Client: What is the target, and how does the starting design sit on it?

Consultant: The target is an Enterococcus PTS EIIB type-3 domain-containing protein, and the binder is a nanobody. All structures and binding outcomes here are model predictions, not measurements.

Client: Here is the target: MSIQNVLLLQEHPFKWNSPPRILANILKGEFDSNHLRIKVADYQKLKQQKVSANLILIEPTAKYLKPHVERLYGNQAKVEVMELNAYTALNAPLLIQQIQENLT

And the starting nanobody, numbered sequentially: EVQLVESGGGLVQPGGSLRLSCAASGYTSSIYVMGWYRQAPGKGREFVAAILNDGTTFYADSVKGRFTISRDNSKNTVYLQMNSLRAEDTAVYYCAAELWNDWDSDYWGQGTQVTVSS

Consultant: The binder's framework, CDR1 and CDR2 surround the target's loop at P13, F14 and W16. Binder Y32, W100 and W103 meet the region around target K45, while CDR3's acidic residues pair with target R21, K28 and K45.

Client: CDR3's S105 grazes target R21. Give me a call on S105G: keep, cut, or indifferent?

Consultant: Indifferent; predicted binding is flat. Glycine makes no lasting contact, and serine probably contributes little. The baseline stays.

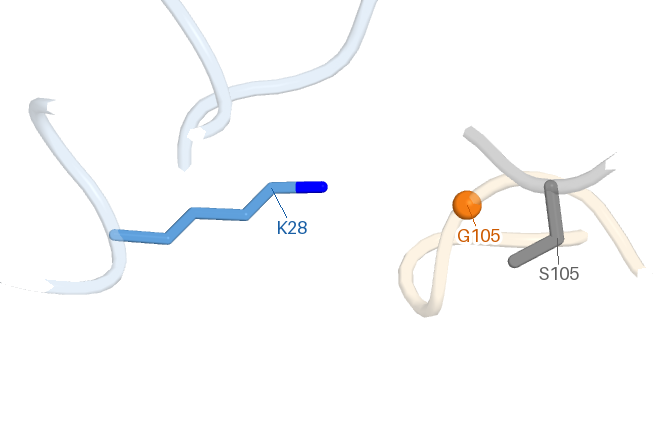
S105G near target K28, with the old side chain gray, the new one orange and target residues blue. Throughout, dashed lines are the polar contacts of just the one model drawn; the description keeps to bonds found in a majority of the models.

Client: In CDR3, L99's backbone hydrogen-bonds to target K45, and D106 salt-bridges target R21. Does the L99F, D106Y mutant hold on as well?

Consultant: Yes, and far better in the prediction, making it the baseline. F99 keeps the backbone bond. Y106 lies against target F14, W16 and R21 and hydrogen-bonds to the loop's backbone, while binder W103 gains a backbone pairing with target V40. Either substitution could contribute.

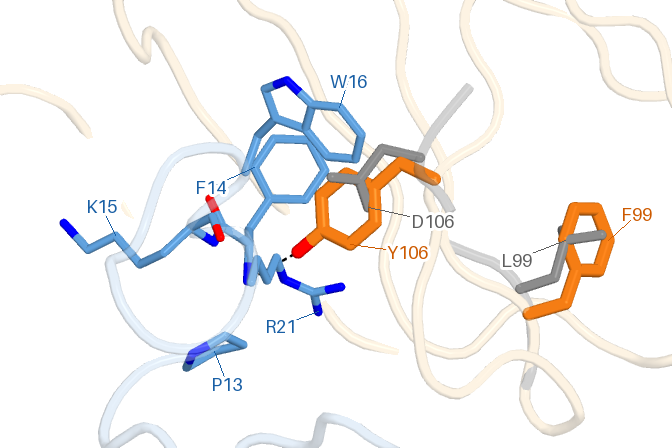
D106Y and L99F, with target P13, F14, K15, W16 and R21.

Client: CDR1's Y32 hydrogen-bonds to target D42 and K45, CDR2's N53 to Q48, and CDR3's A96 touches F14. Before I order Y32F, N53S and A96S together, do they hurt binding?

Consultant: Yes, predicted binding suffers badly, with no reliable placement. Losing tyrosine's hydroxyl is a plausible cause, though not an isolated one.

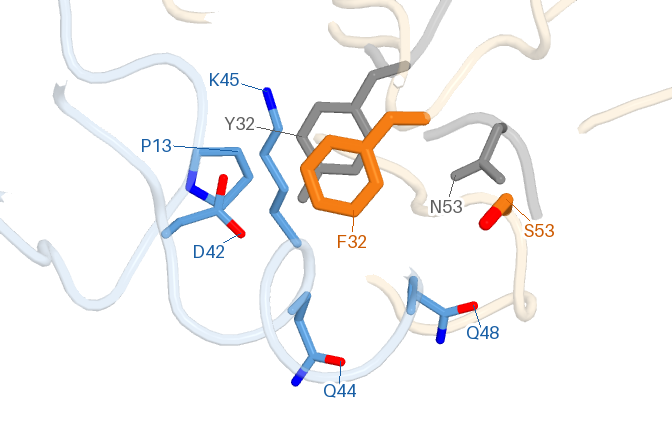
Y32F and N53S, with target P13, D42, Q44, K45 and Q48.

Client: How does N53W alone, at that hydrogen bond to target Q48, affect recognition?

Consultant: Predicted recognition improves, and this becomes the baseline. Tryptophan rests against Q48, and binder W100's backbone gains a bond to target Q49. A broad ring may cover this helix better than a small amide.

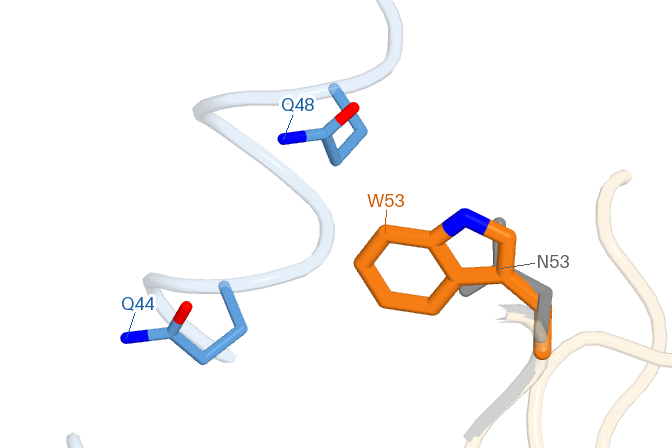
N53W, with target Q44 and Q48.

Client: Binder Y106 lies against target F14 and W16. True or false: with Y106D, binding falls below the baseline.

Consultant: True, it is predicted to bind less well. Aspartate touches W16 and recovers the R21 salt bridge, but binder V33, Y37 and A96 lose F14. In this setting, the ring seems to support packing around the loop.

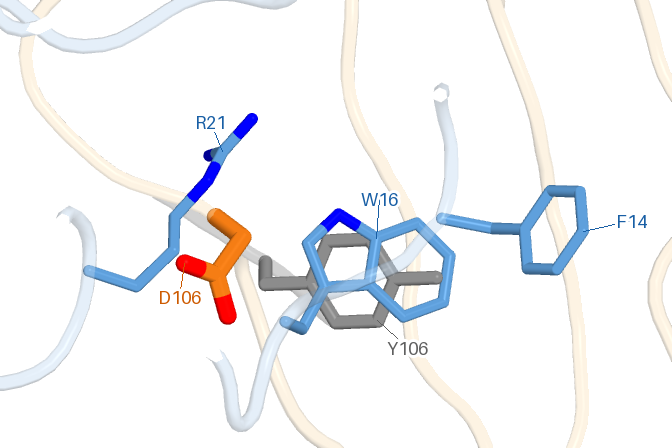
Y106D, with target F14, W16 and R21.

Client: Binder Y32 contacts target P13, D42 and K45, and CDR3's D104 pairs with K28. Y32L with D104M: keep, cut, or indifferent?

Consultant: Cut; predicted binding worsens sharply, and no dependable pose emerges. The pair removes a hydrogen-bonding ring and a charge, and either loss might be responsible.

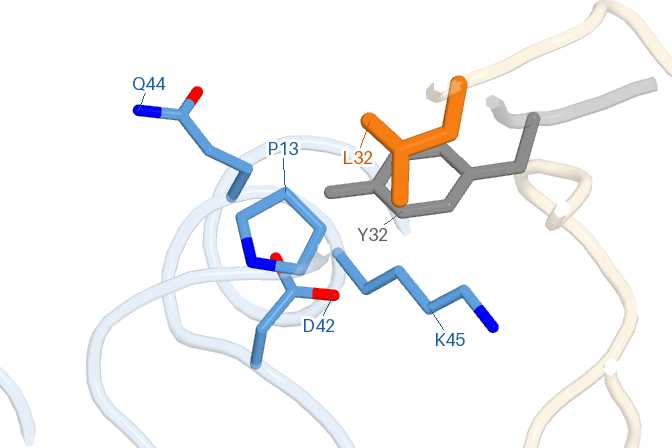
Y32L, with target P13, D42, Q44 and K45.

Client: CDR2's A50 touches target F14, and CDR3's D102 bonds to K45 through its backbone. Does the A50S, D102A mutant hold on as well?

Consultant: No, it is predicted to hold less well. Both contacts survive, but binder E98 loses target R21, and W103 loses its V40 pairing. The harm may be indirect.

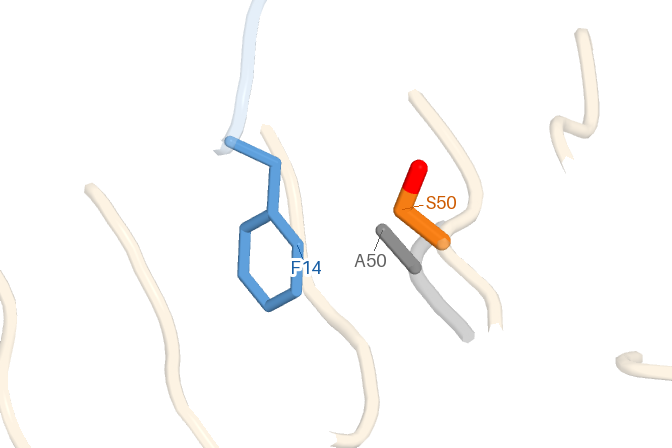
A50S, with target F14.

Client: CDR1's M34 brushes target F14, F99's backbone bonds to K45, and Y106 covers F14 and W16. Before I order M34R, F99H and Y106E together, do they hurt?

Consultant: Yes, predicted binding suffers greatly, leaving no trustworthy pose. M34 usually points into a nanobody's core, where a charge could be disruptive, but the blame can't be assigned.

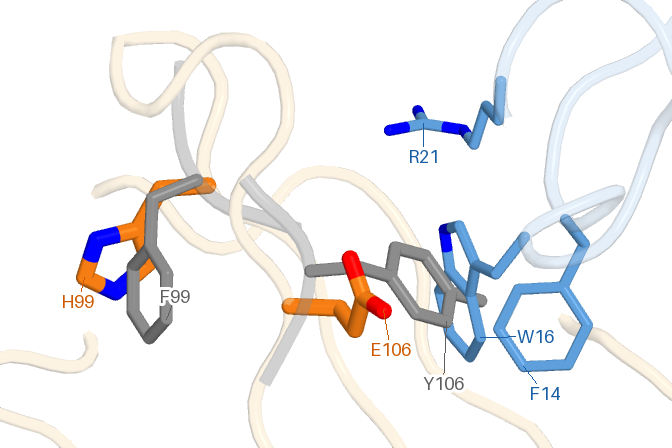
Y106E and F99H, with target F14, W16 and R21.

Client: CDR3's N101 has no persistent target contact. What does N101D do to recognition?

Consultant: Predicted recognition looks essentially the same. Aspartate also finds no partner, which probably explains it. The baseline stays.

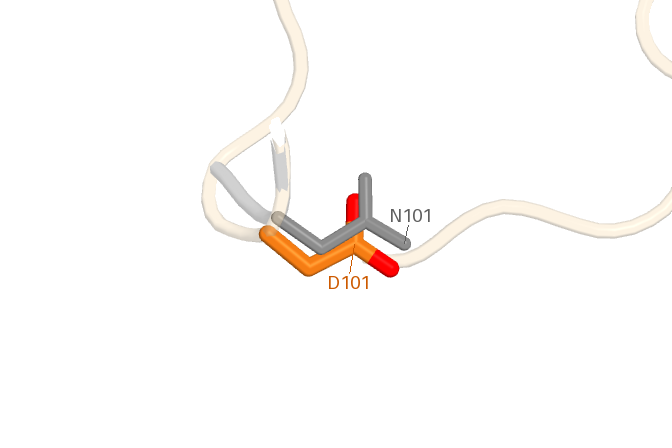
N101D, with no target residue close enough to draw.

Client: CDR2's F58 skims target P13, N101 is free, and Y106 covers F14 and W16. True or false: F58K, N101D and Y106D together bind less well than the baseline.

Consultant: True, by the prediction. K58 makes no stable contact, D101 grazes target Q49, and D106 pairs with R21. Y106D already costs something alone and may account for this.

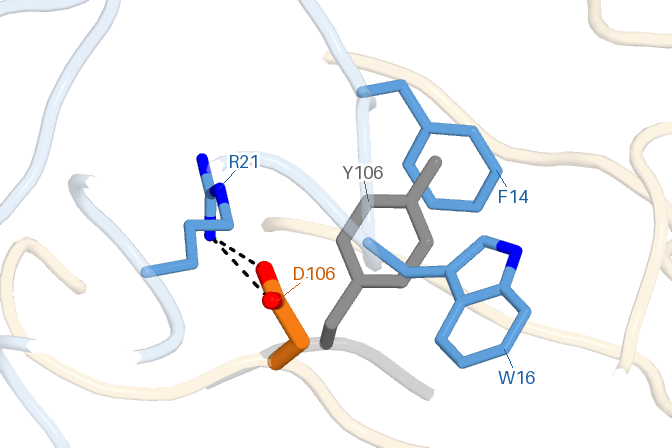
Y106D, with target F14, W16 and R21.

Client: CDR1's V33 touches target F14, S105 grazes R21, and Y106 covers F14 and W16. Your call on V33A, S105G and Y106D together?

Consultant: Keep; predicted binding improves, giving a new baseline. A33 and D106 meet target W16, D106 pairs with R21, and binder Y37 and R45 reach target N17. Since Y106D alone is unfavorable, the smaller residues at 33 and 105 may let the loop settle differently.

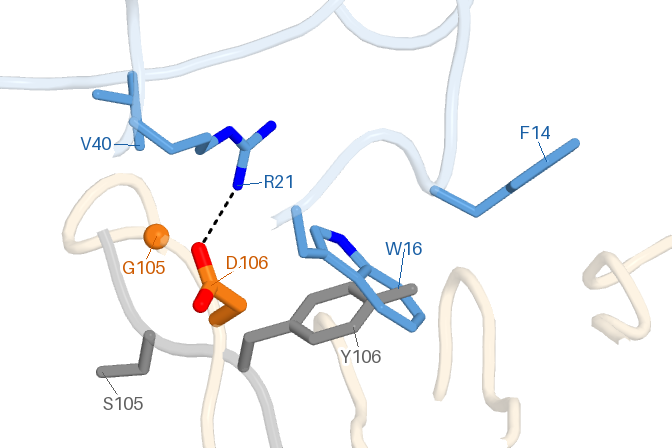
Y106D and S105G, with target F14, W16, R21 and V40.

Client: Binder M34 now just reaches target W16. Does the M34E mutant hold on as well?

Consultant: No, it is predicted to hold less well. The faint contact is unchanged and explains little; a charge facing the core may be the trouble.

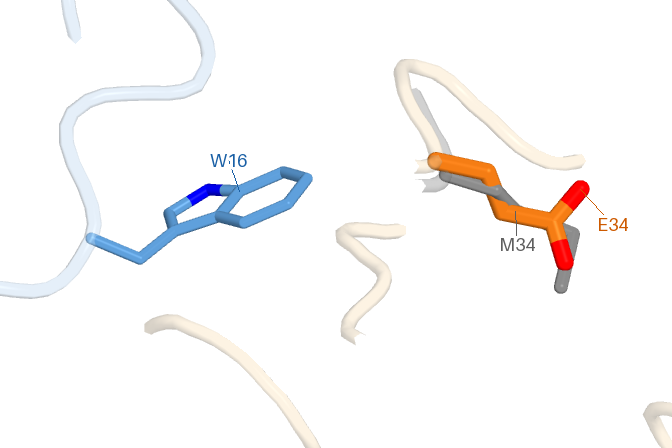
M34E, with target W16.

Client: Binder D102 has that backbone bond to target K45. Before I order D102F, does it hurt?

Consultant: Yes, predicted binding suffers heavily. The ring contacts target A41, K45, L46, Q49 and V51, yet the K45 bond goes, as do binder N101's bonds to Q49. Aspartate may help shape CDR3, which would also fit the earlier D102A mutant.

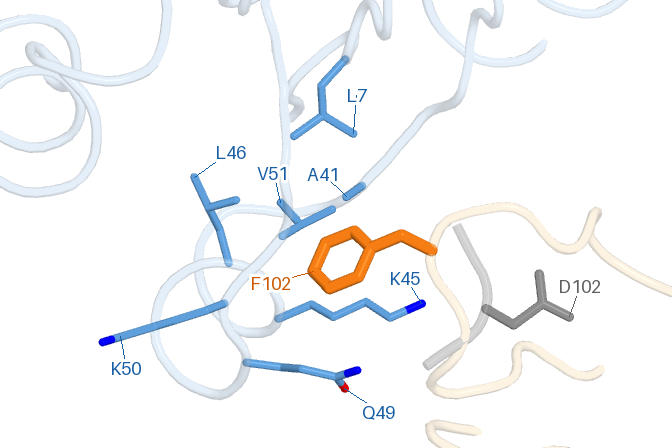
D102F, with target A41, K45, L46, Q49 and V51.

Client: CDR3's A97 lightly touches target W16. How does A97L affect recognition?

Consultant: Predicted recognition suffers greatly. The binder shifts, with L97 grazing target F14 and binder A33 and Y37 trading W16 contacts for F14. The added bulk probably doesn't fit the previous arrangement.

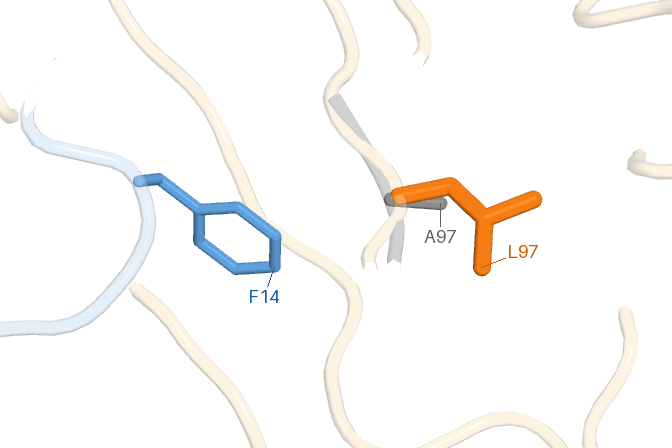
A97L near target F14, with the old binder laid onto the new pose.

Client: Binder A96 sits against target W16. True or false: with A96T, binding falls below the baseline.

Consultant: True, it is predicted to bind far less well. Threonine still touches W16, so the contacts don't explain the drop. The spot may tolerate a hydroxyl or extra bulk poorly.

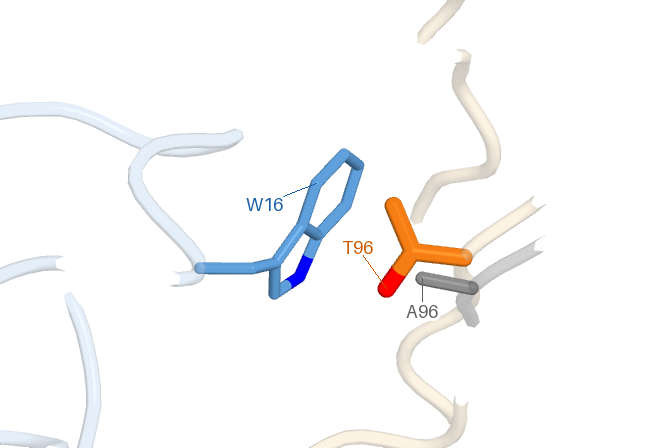
A96T, with target W16.

Client: Binder A33 touches target W16, and N101 now hydrogen-bonds to Q49. A33S with N101R: keep, cut, or indifferent?

Consultant: Cut; predicted binding worsens. S33 keeps W16, but R101 only brushes Q49, and binder E98 stops packing against W16. The lost Q49 bonds could matter, though serine may share the blame.

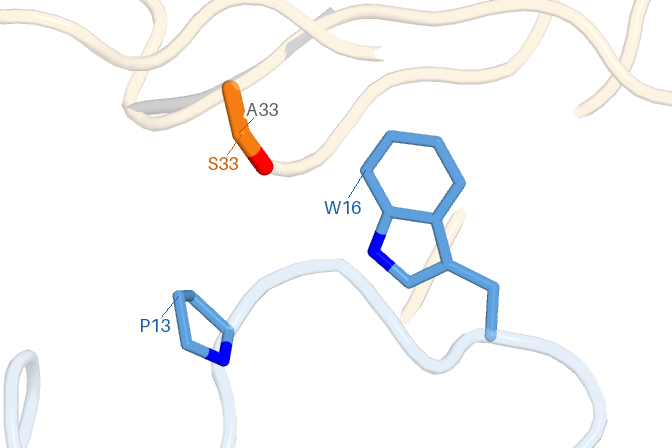
A33S, with target P13 and W16.

Client: Binder D104 salt-bridges target R37, and its backbone bonds to K28. Does the D104E mutant hold on as well?

Consultant: No, it is predicted to hold far less well. Both interactions persist, while binder N101 loses its backbone bond to target Q49. That hardly explains so large a drop; the longer side chain may strain CDR3.

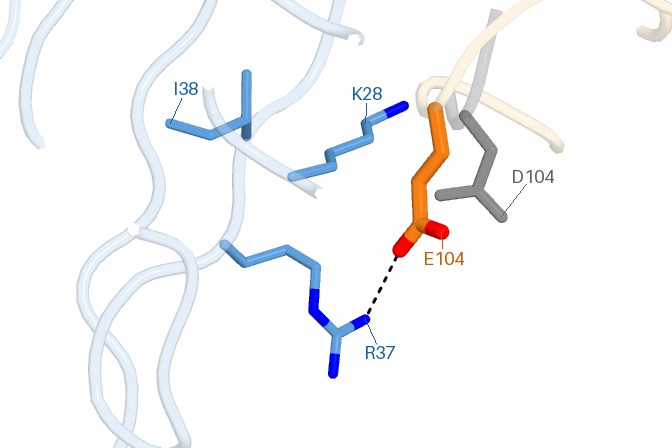
D104E, with target K28, R37 and I38.

Client: Which design is best overall?

Consultant: The one carrying V33A, N53W, L99F and S105G, with aspartate restored at 106. It has a confident pose and is predicted to bind far better than the start: EVQLVESGGGLVQPGGSLRLSCAASGYTSSIYAMGWYRQAPGKGREFVAAILWDGTTFYADSVKGRFTISRDNSKNTVYLQMNSLRAEDTAVYYCAAEFWNDWDGDYWGQGTQVTVSS

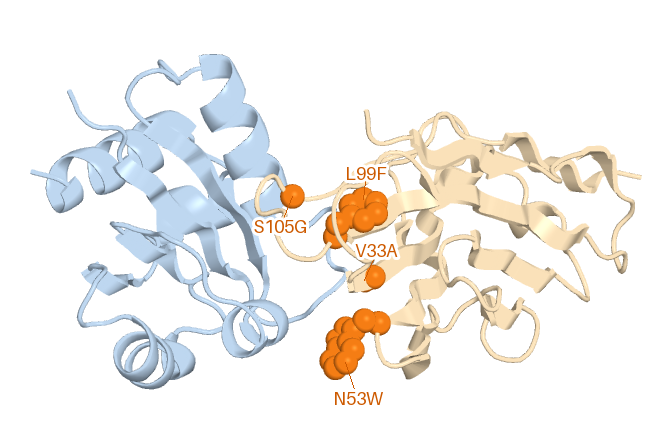
The final complex, with the target pale blue, the binder pale orange and side chains differing from the start as orange spheres.

Client: So what does this target want?

Consultant: The predictions favor a close fit around its F14 and W16, with binder aromatics at 37, 47, 58 and 108 and alanines at 33, 50, 96 and 97. Around target D42 to Q49, they favor tryptophan at 53, alongside W100, W103 and the hydrogen-bonding Y32, although Y32 is never changed alone.

The target's basic residues suit the binder's acids: E98 for R21 and K45, and specifically aspartate at 104 for R37. Position 106 depends on its setting, with tyrosine preferred beside V33 and S105, while aspartate works with A33 and G105. The predictions also favor retaining D102 and the CDR3 backbone bonds to target V40, K45 and Q49. They disfavor charge at 34, larger residues at 96 and 97, and a ring at 102, even though that ring adds contacts.